Q: The target is a polymerase beta nucleotidyltransferase domain-containing protein.

Target sequence: MLESLLKNSKLISEIKGFCQEKGILDIILFGSVVRGKRKPNDIDVALIFKDKEDLDIAYELRKVFESEGIEVEVVALTYKKIFDPGFLPRENILSEGYSLVNGGFLSESLGLASYEAFIYNLKKFSQSDRMRFHYSLNGRGGNKGFLEETNSIRLAAAVILVPVKNAEKFGDYLGSWEIEYRRVRVLVPKSVSEYGGFDG

Starting nanobody sequence: EVQLVESGGGLVQPGGSLRLSCAASGFTFGYYIMSWVRQAPGKGLEWIGRIFPFGGTDYNPSLQSLVTISRDNSKNTLYLQMNSLRAEDTATYYCARIVLRNNPRKGYWGQGTTVTVSS

Computed backbone of the complex, before any changes:
Amino acid sequence: MLESLLKNSKLISEIKGFCQEKGILDIILFGSVVRGKRKPNDIDVALIFKDKEDLDIAYELRKVFESEGIEVEVVALTYKKIFDPGFLPRENILSEGYSLVNGGFLSESLGLASYEAFIYNLKKFSQSDRMRFHYSLNGRGGNKGFLEETNSIRLAAAVILVPVKNAEKFGDYLGSWEIEYRRVRVLVPKSVSEYGGFDG
Amino acid sequence: EVQLVESGGGLVQPGGSLRLSCAASGFTFGYYIMSWVRQAPGKGLEWIGRIFPFGGTDYNPSLQSLVTISRDNSKNTLYLQMNSLRAEDTATYYCARIVLRNNPRKGYWGQGTTVTVSS
């Protein structure tokens, strides 16, 4: 879904023109569409104003998406609002928000890489099932493992950093193995994530 | 959308062999454990076996000598080979991607394909 939206050059051109014409700072996708949900019920869009929200402009943006056959929910915000500690959705916007205007994640503009950390255990697995899972995750005999398939990083033996766009896919994968897990959103410095590890 | 579509069922004589296929779509098939399950008329569900992404298998001990599960990850296809079929093997056979061991109804199931073993 996110990739198909980004490949719609007509939509992207209209969005950039809309921002220039209306004096809008940014138009940001967030929510399940960014996390890779196969069929999100709705597409969440944050419309970022410099000083004052304008709901008529938010309505106009909705119509731009509708003209391309895309149903969206638009949230009008000031720039200041996305950093307000009292604004509950700000964590989702800052950690997973994708700027349609700038063509990148907001976390990257802050020098951070955003992941979903999956923390799992295999206590209920037999030794043979643990080995089978190990091969599925890491690969075997030249065959690609699920870490590589999802561009994920193993932080520790049972802790995986998964790119946000693959987070739903990874959760589904662990569920299919009947693996119990917790998931936590994390932001790490890009220099650390690009170095390929956390071993000091 | 996850879809599982079984095929290859039909009428077969006792002692015969049959290979069932399951076409999978809507997920990265090669990374998932896949299962076969059957239900004889008027009976409960009977687990046949499962196959792991890179080829390991576990079978119901009562069926182990009669069945072989295989997969072709390049074709997103799961197979069940059955040999020396008997009348009691008459059942609807289901392909499944079972999500939770302790809640097998919480998973993705095909529509089933019916195998009838009769003279």
């Amino acid at each position: 879904m996110l990739e198909s939206l980004l490949k719609n050059s007509k939509l992207i051109s209209e969005i950039k023109g809309f921002c220039q014409e209306k004096g809008i700072l940014d138009i940001i996708l967030f929510g399940s569409v960014v996390r890779g949900k196969r069929k999100p019920n709705d597409i969440d869009v944050a419309l970022i104003f410099k000083d004052k929200e304008d709901l008529d402009i938010a309505y106009e943006l909705r119509k731009v998406f509708e003209s391309e056959g895309i149903e969206v929910e638009v949230v009008a915000l000031t720039y200041k609002k996305i950093f307000d500690p009292g604004f509950l959705p700000r964590e989702n916007i800052l950690s997973e928000g994708y700027s349609l205007v700038n063509g990148g994640f907001l976390s990257e503009s802050l020098g951070l890489a955003s992941y979903e950390a999956f923390i799992y255990n295999l206590k209920k697995f037999s030794q043979s099932d643990r080995m089978r899972f190990h091969y599925s995750l890491n690969g075997r005999g030249g065959n690609k493992g699920f870490l590589e398939e999802t561009n994920s990083i193993r932080l520790a033996a049972a802790v995986i950093l998964v790119p946000v766009k693959n987070a739903e896919k990874f959760g589904d994968y662990l569920g299919s193995w009947e693996i119990e897990y917790r998931r936590v959103r994390v932001l790490v410095p890009k220099s650390v994530s690009e170095y390929g590890g956390f071993d000091g | 959308e996850v879809q599982l579509v079984e095929s290859g069922g039909g009428l077969v004589q006792p002692g015969g062999s049959l290979r069932l296929s399951c076409a999978a779509s809507g997920f990265t098939f090669g990374y998932y454990i896949m299962s076969w399950v059957r239900q004889a008329p008027g009976k409960g569900l009977e687990w046949i076996g499962r196959i792991f992404p890179f080829g390991g298998t576990d079978y119901n001990p009562s069926l182990q000598s009669l069945v072989t599960i295989s997969r072709d990850n390049s074709k997103n296809t799961l197979y069940l080979q059955m040999n020396s079929l008997r009348a009691e093997d008459t059942a609807t056979y289901y392909c499944a991607r079972i999500v939770l061991r302790n809640n097998p109804r919480k998973g993705y199931w095909g529509q089933g394909t019916t195998v009838t073993v009769s003279s």

A: All structures here are computed, and every binding outcome is inferred from them rather than measured.

Q: Numbering each chain sequentially, what does Y31E in the binder's CDR1 do?

A: Predicted affinity falls sharply. Y31 lies against the target's K144, G145, F146, E149 and Y173, and hydrogen-bonds to the K144 backbone. The variant has no reliable bound model, but glutamate probably loses the ring's packing while bringing a negative charge near E149.

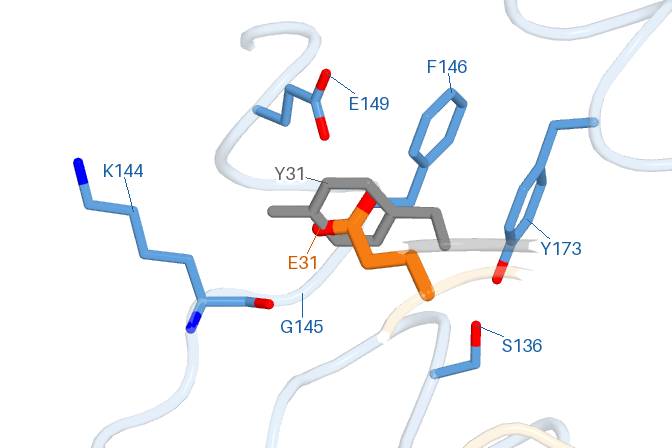
Y31E beside target K144, F146, E149 and Y173, with the old side chain gray, the new one orange and target residues blue. Only one of the repeated predictions is pictured each time, with dashes for its possible hydrogen bonds; the discussion ignores those that don't recur across predictions.

Q: What about G26P/D58M?

A: The pair gives a large predicted loss. In the working design, the backbone of G26 in CDR1 hydrogen-bonds to target R38, and D58 in CDR2 forms a salt bridge with target R132. Proline may distort that backbone and methionine cannot pair charges, but the new arrangement is uncertain and neither change is isolated.

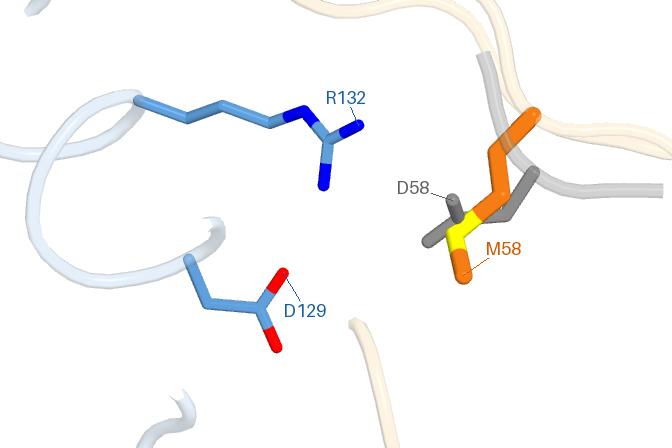
D58M with target D129 and R132.

Q: How does F54T in CDR2 fare?

A: It is predicted to diminish binding. F54 rests on the target's Y135, S136 and N143. Threonine is probably too short to cover that surface, though its contacts cannot be assigned with confidence.

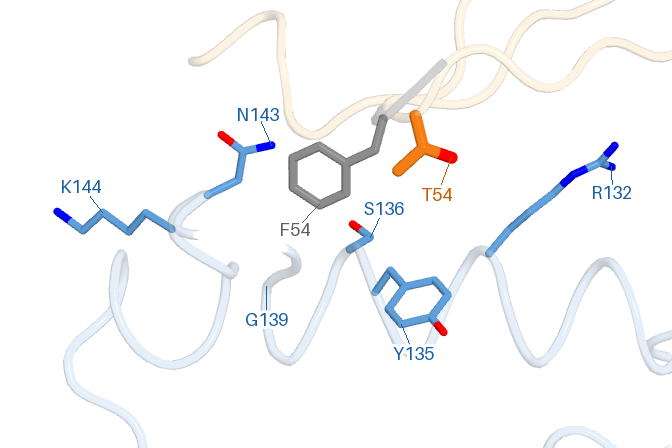
F54T near target Y135, S136 and N143.

Q: And P53N/I98K?

A: The predicted effect is strongly negative. P53 in CDR2 sits against target S136 and W177, while I98 in CDR3 only grazes S176. Losing proline's rigid ring could loosen the loop, or lysine's charge could be poorly accommodated. With no dependable model of the variant, the cause stays open.

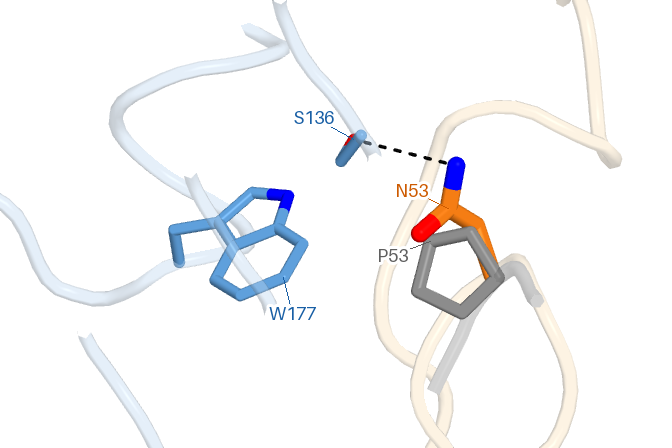
P53N with target S136 and W177.

Q: What happens with F27Y/R97H?

A: Predicted affinity falls. F27 in CDR1 hardly reaches target R38, whereas R97 in CDR3 makes a salt bridge with target D172. Histidine is shorter and mostly uncharged, so losing that bridge is a plausible cause. The variant's placement is unclear, however, and F27Y may contribute.

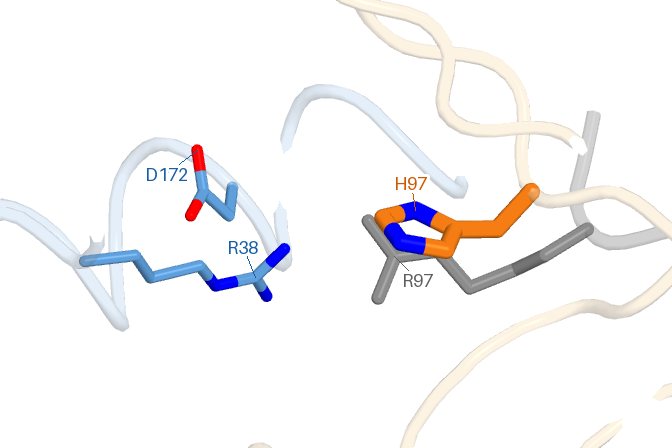
R97H with target R38 and D172.

Q: What does F52Q do?

A: It is predicted to be highly deleterious. F52 in CDR2 lies against target R132 and W177, whose flat groups suit an aromatic partner. No trustworthy complex emerges with glutamine, which is presumably too polar and flexible to stand in for the ring.

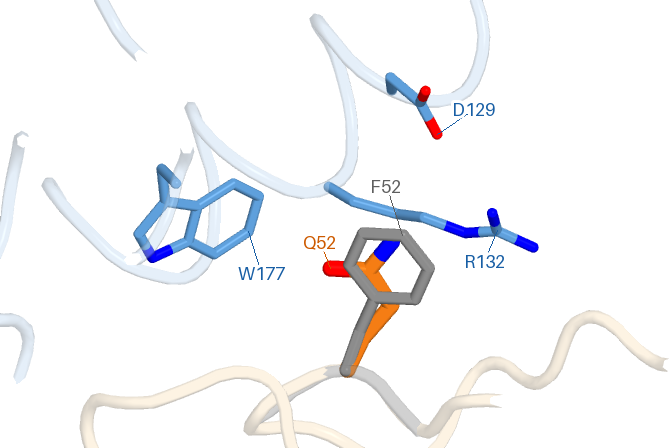
F52Q laid onto the working design's pose, near target D129, R132 and W177.

Q: Back at binder position 31, what about Y31S?

A: This is a predicted loss, though smaller than with glutamate. Serine's contacts are uncertain, but it can hardly span the target surface from K144 to Y173 as tyrosine does. Being neutral, it may avoid an extra penalty near E149.

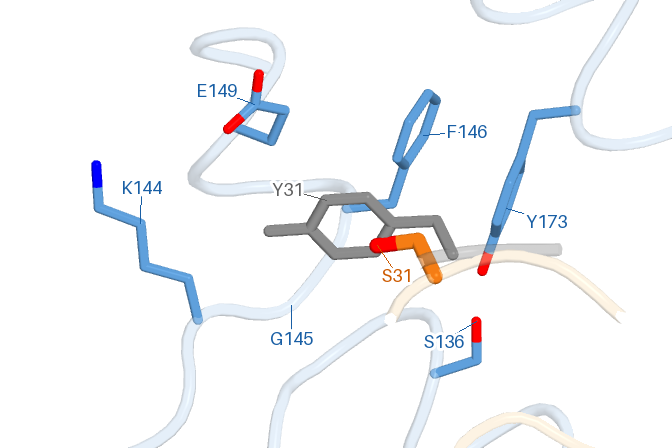
Y31S near target K144, F146, E149 and Y173.

Q: And Y31D/V99H?

A: Predicted affinity falls steeply. The variant, which cannot be placed reliably, gives up the Y31 ring and puts a bulkier residue where V99 in CDR3 meets target G175. The result fits the idea that an acid at 31 is unwelcome near target E149, although histidine may share the blame.

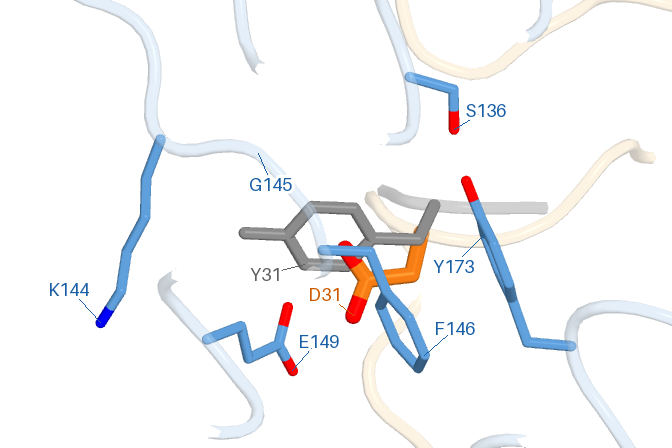
Y31D near target K144, F146, E149 and Y173.

Q: How does F52I/D58Q compare with the working design?

A: It is predicted to diminish binding greatly. Isoleucine lacks the flat face that F52 offers target R132 and W177, and glutamine lacks the charge that pairs D58 with R132. Either could matter, and the new contacts are unresolved.

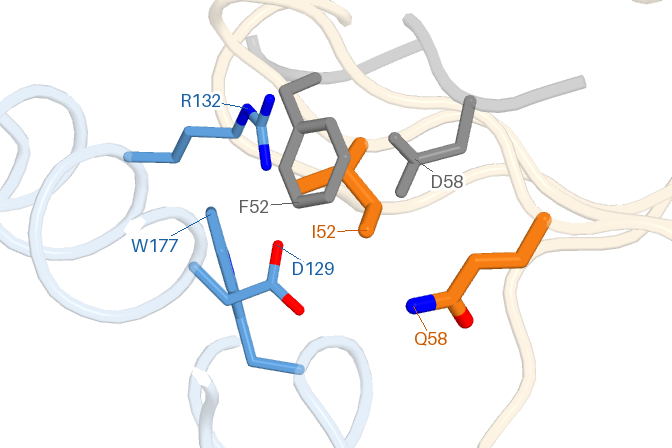
F52I/D58Q with target D129, R132 and W177.

Q: What about F54V?

A: The predicted loss is large, so the starting sequence remains the working design. Valine is nonpolar, yet apparently cannot replace the ring against target Y135, S136 and N143. With neither variant confidently positioned, the contacts do not explain why it fares worse than threonine.

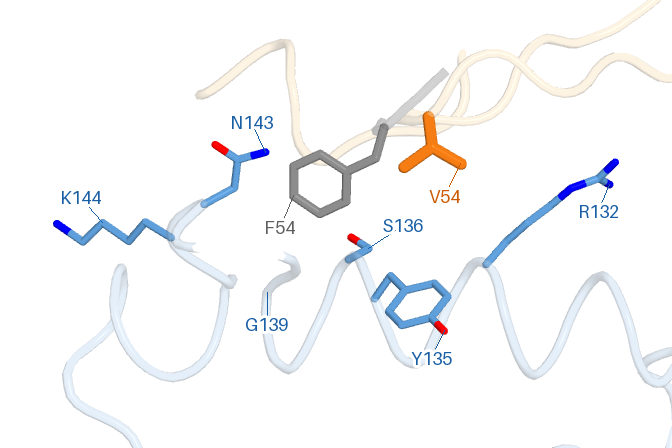
F54V near target Y135, S136 and N143.

Q: What comes of T28D/G56D?

A: Predicted affinity rises sharply, and both changes enter the working design. In CDR1, T28 simply leans on target K169. D28 keeps that contact, adds a salt bridge to the lysine and meets F146, although it sits near the like-charged E149. In CDR2, G56 scarcely reaches target R132, whereas D56 lies against it and forms a salt bridge.

Elsewhere, the binder's Y31 gains a backbone hydrogen bond to S136, its F54 trades contact with S136 for R140, and its R50 comes near the like-charged R132. Pairing acids with two basic target residues probably drives the gain, but their shares cannot be separated.

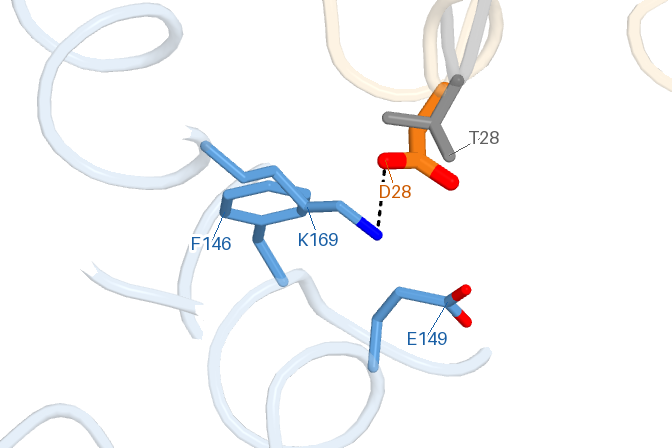
T28D with target F146, E149 and K169.

Q: On that background, what does L100R do?

A: It is predicted to be neutral and is not kept. L100 in CDR3 rests against target E178, while arginine only brushes it. Despite the opposite charges, no salt bridge appears in the model.

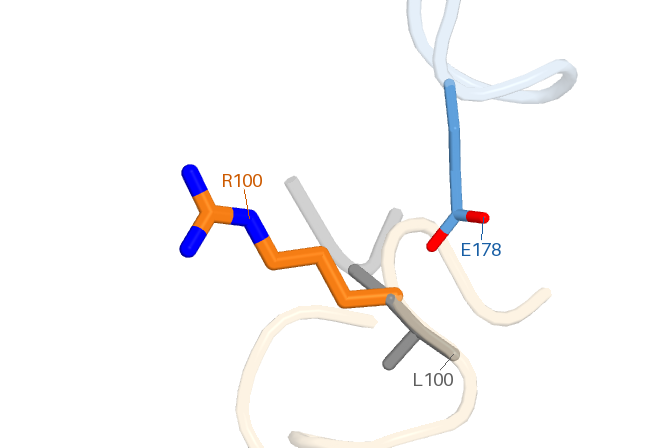
L100R beside target E178.

Q: And F54D/R101G?

A: The predicted effect is negative, so the working design stands. F54 covers target Y135, R140 and N143, but aspartate leaves all three and merely skims R132. In CDR3, R101 has no consistent partner, and glycine makes only marginal contact with target E178. The binder's P53 and L100 also lose their packing against S136 and E178, respectively. The missing ring is the likelier cause, given F54T and F54V, though glycine could also loosen CDR3.

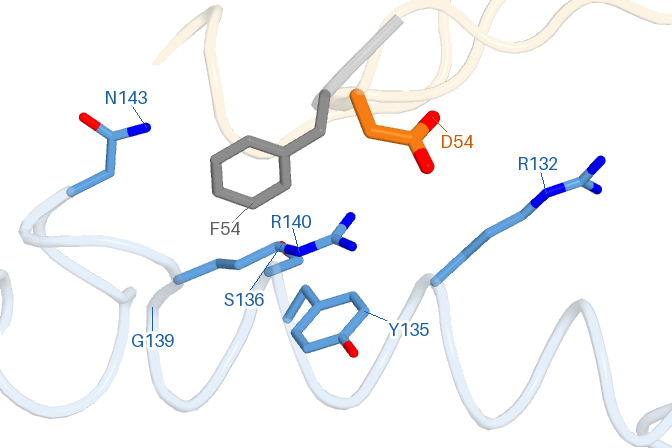
F54D near target R132, Y135, R140 and N143.

Q: How does V99P fare?

A: It is predicted to boost binding and joins the working design. V99 by now makes only a glancing contact with target S176, whereas proline settles against both S176 and E178. The binder's Y32 gains a hydrogen bond to the Y173 backbone, and its F54 adds contacts with S136 and G139.

In exchange, the binder's R50 loses its salt bridge with D129, and its Y32 and D56 lose packing against D172 and R132, respectively. Proline restricts the backbone, so it may hold CDR3 in a shape that fits this edge of the site.

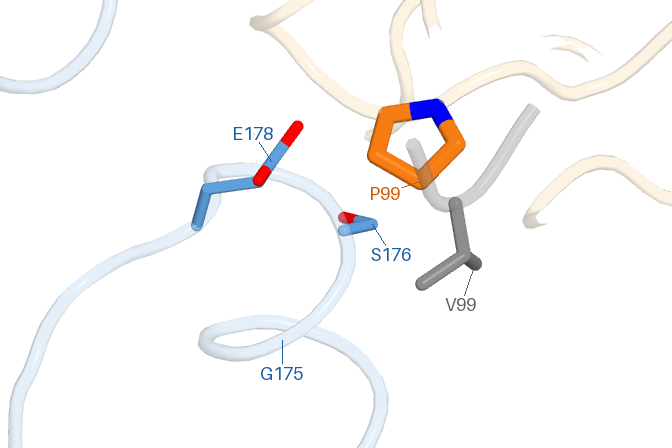
V99P with target G175, S176 and E178, the old binder laid onto the new pose.

Q: What about Y108K?

A: Predicted affinity is essentially unchanged, and tyrosine stays. Neither residue at this CDR3 position touches the target consistently, which probably explains the indifference.

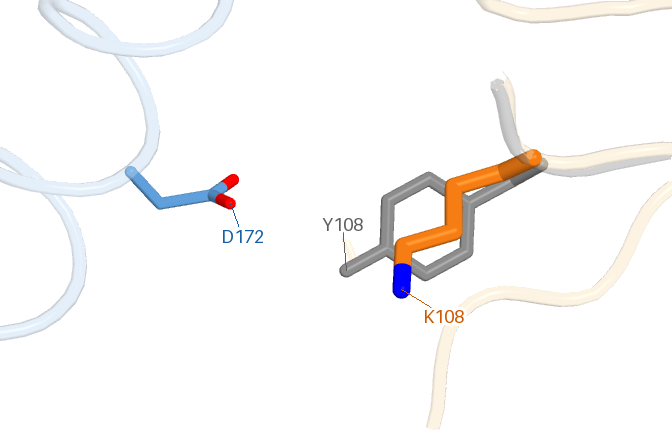
Y108K with target D172.

Q: Which design ranks highest overall?

A: The one carrying T28D/G56D/V99P, a large predicted gain over the start. Its interface is modelled with moderate confidence.

Its sequence: EVQLVESGGGLVQPGGSLRLSCAASGFDFGYYIMSWVRQAPGKGLEWIGRIFPFGDTDYNPSLQSLVTISRDNSKNTLYLQMNSLRAEDTATYYCARIPLRNNPRKGYWGQGTTVTVSS

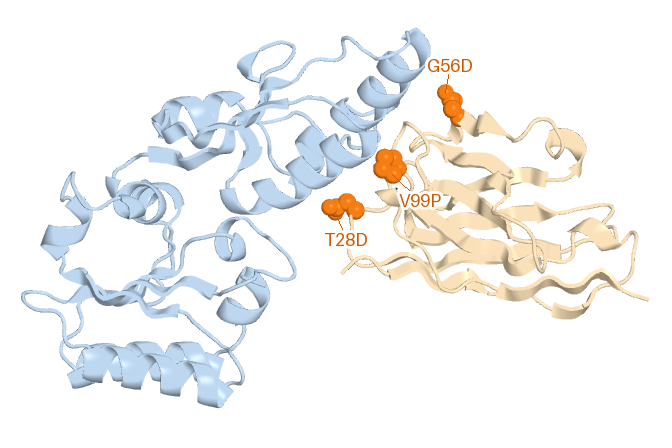
The final complex, with the target pale blue, the binder pale orange and the T28D/G56D/V99P side chains as orange spheres.

Q: What does this target want from a binder?

A: The predictions favor aromatic rings at three binder positions: Y31 against target F146, E149 and Y173, F52 against R132 and W177, and F54 against Y135 and the neighboring loop. The binder's I33 and P53 add nonpolar packing around W177, and proline at 99 suits the surface at S176 and E178.

Around that core they favor complementary charges, with binder D28 facing K169, D56 and D58 facing R132, and R97 facing D172, though this evidence comes from paired changes. They disfavor replacing those rings with small, aliphatic or polar side chains, and especially placing an acid at 31. Adding a positive charge at 100 or 108, where it forms no salt bridge, brings no predicted benefit.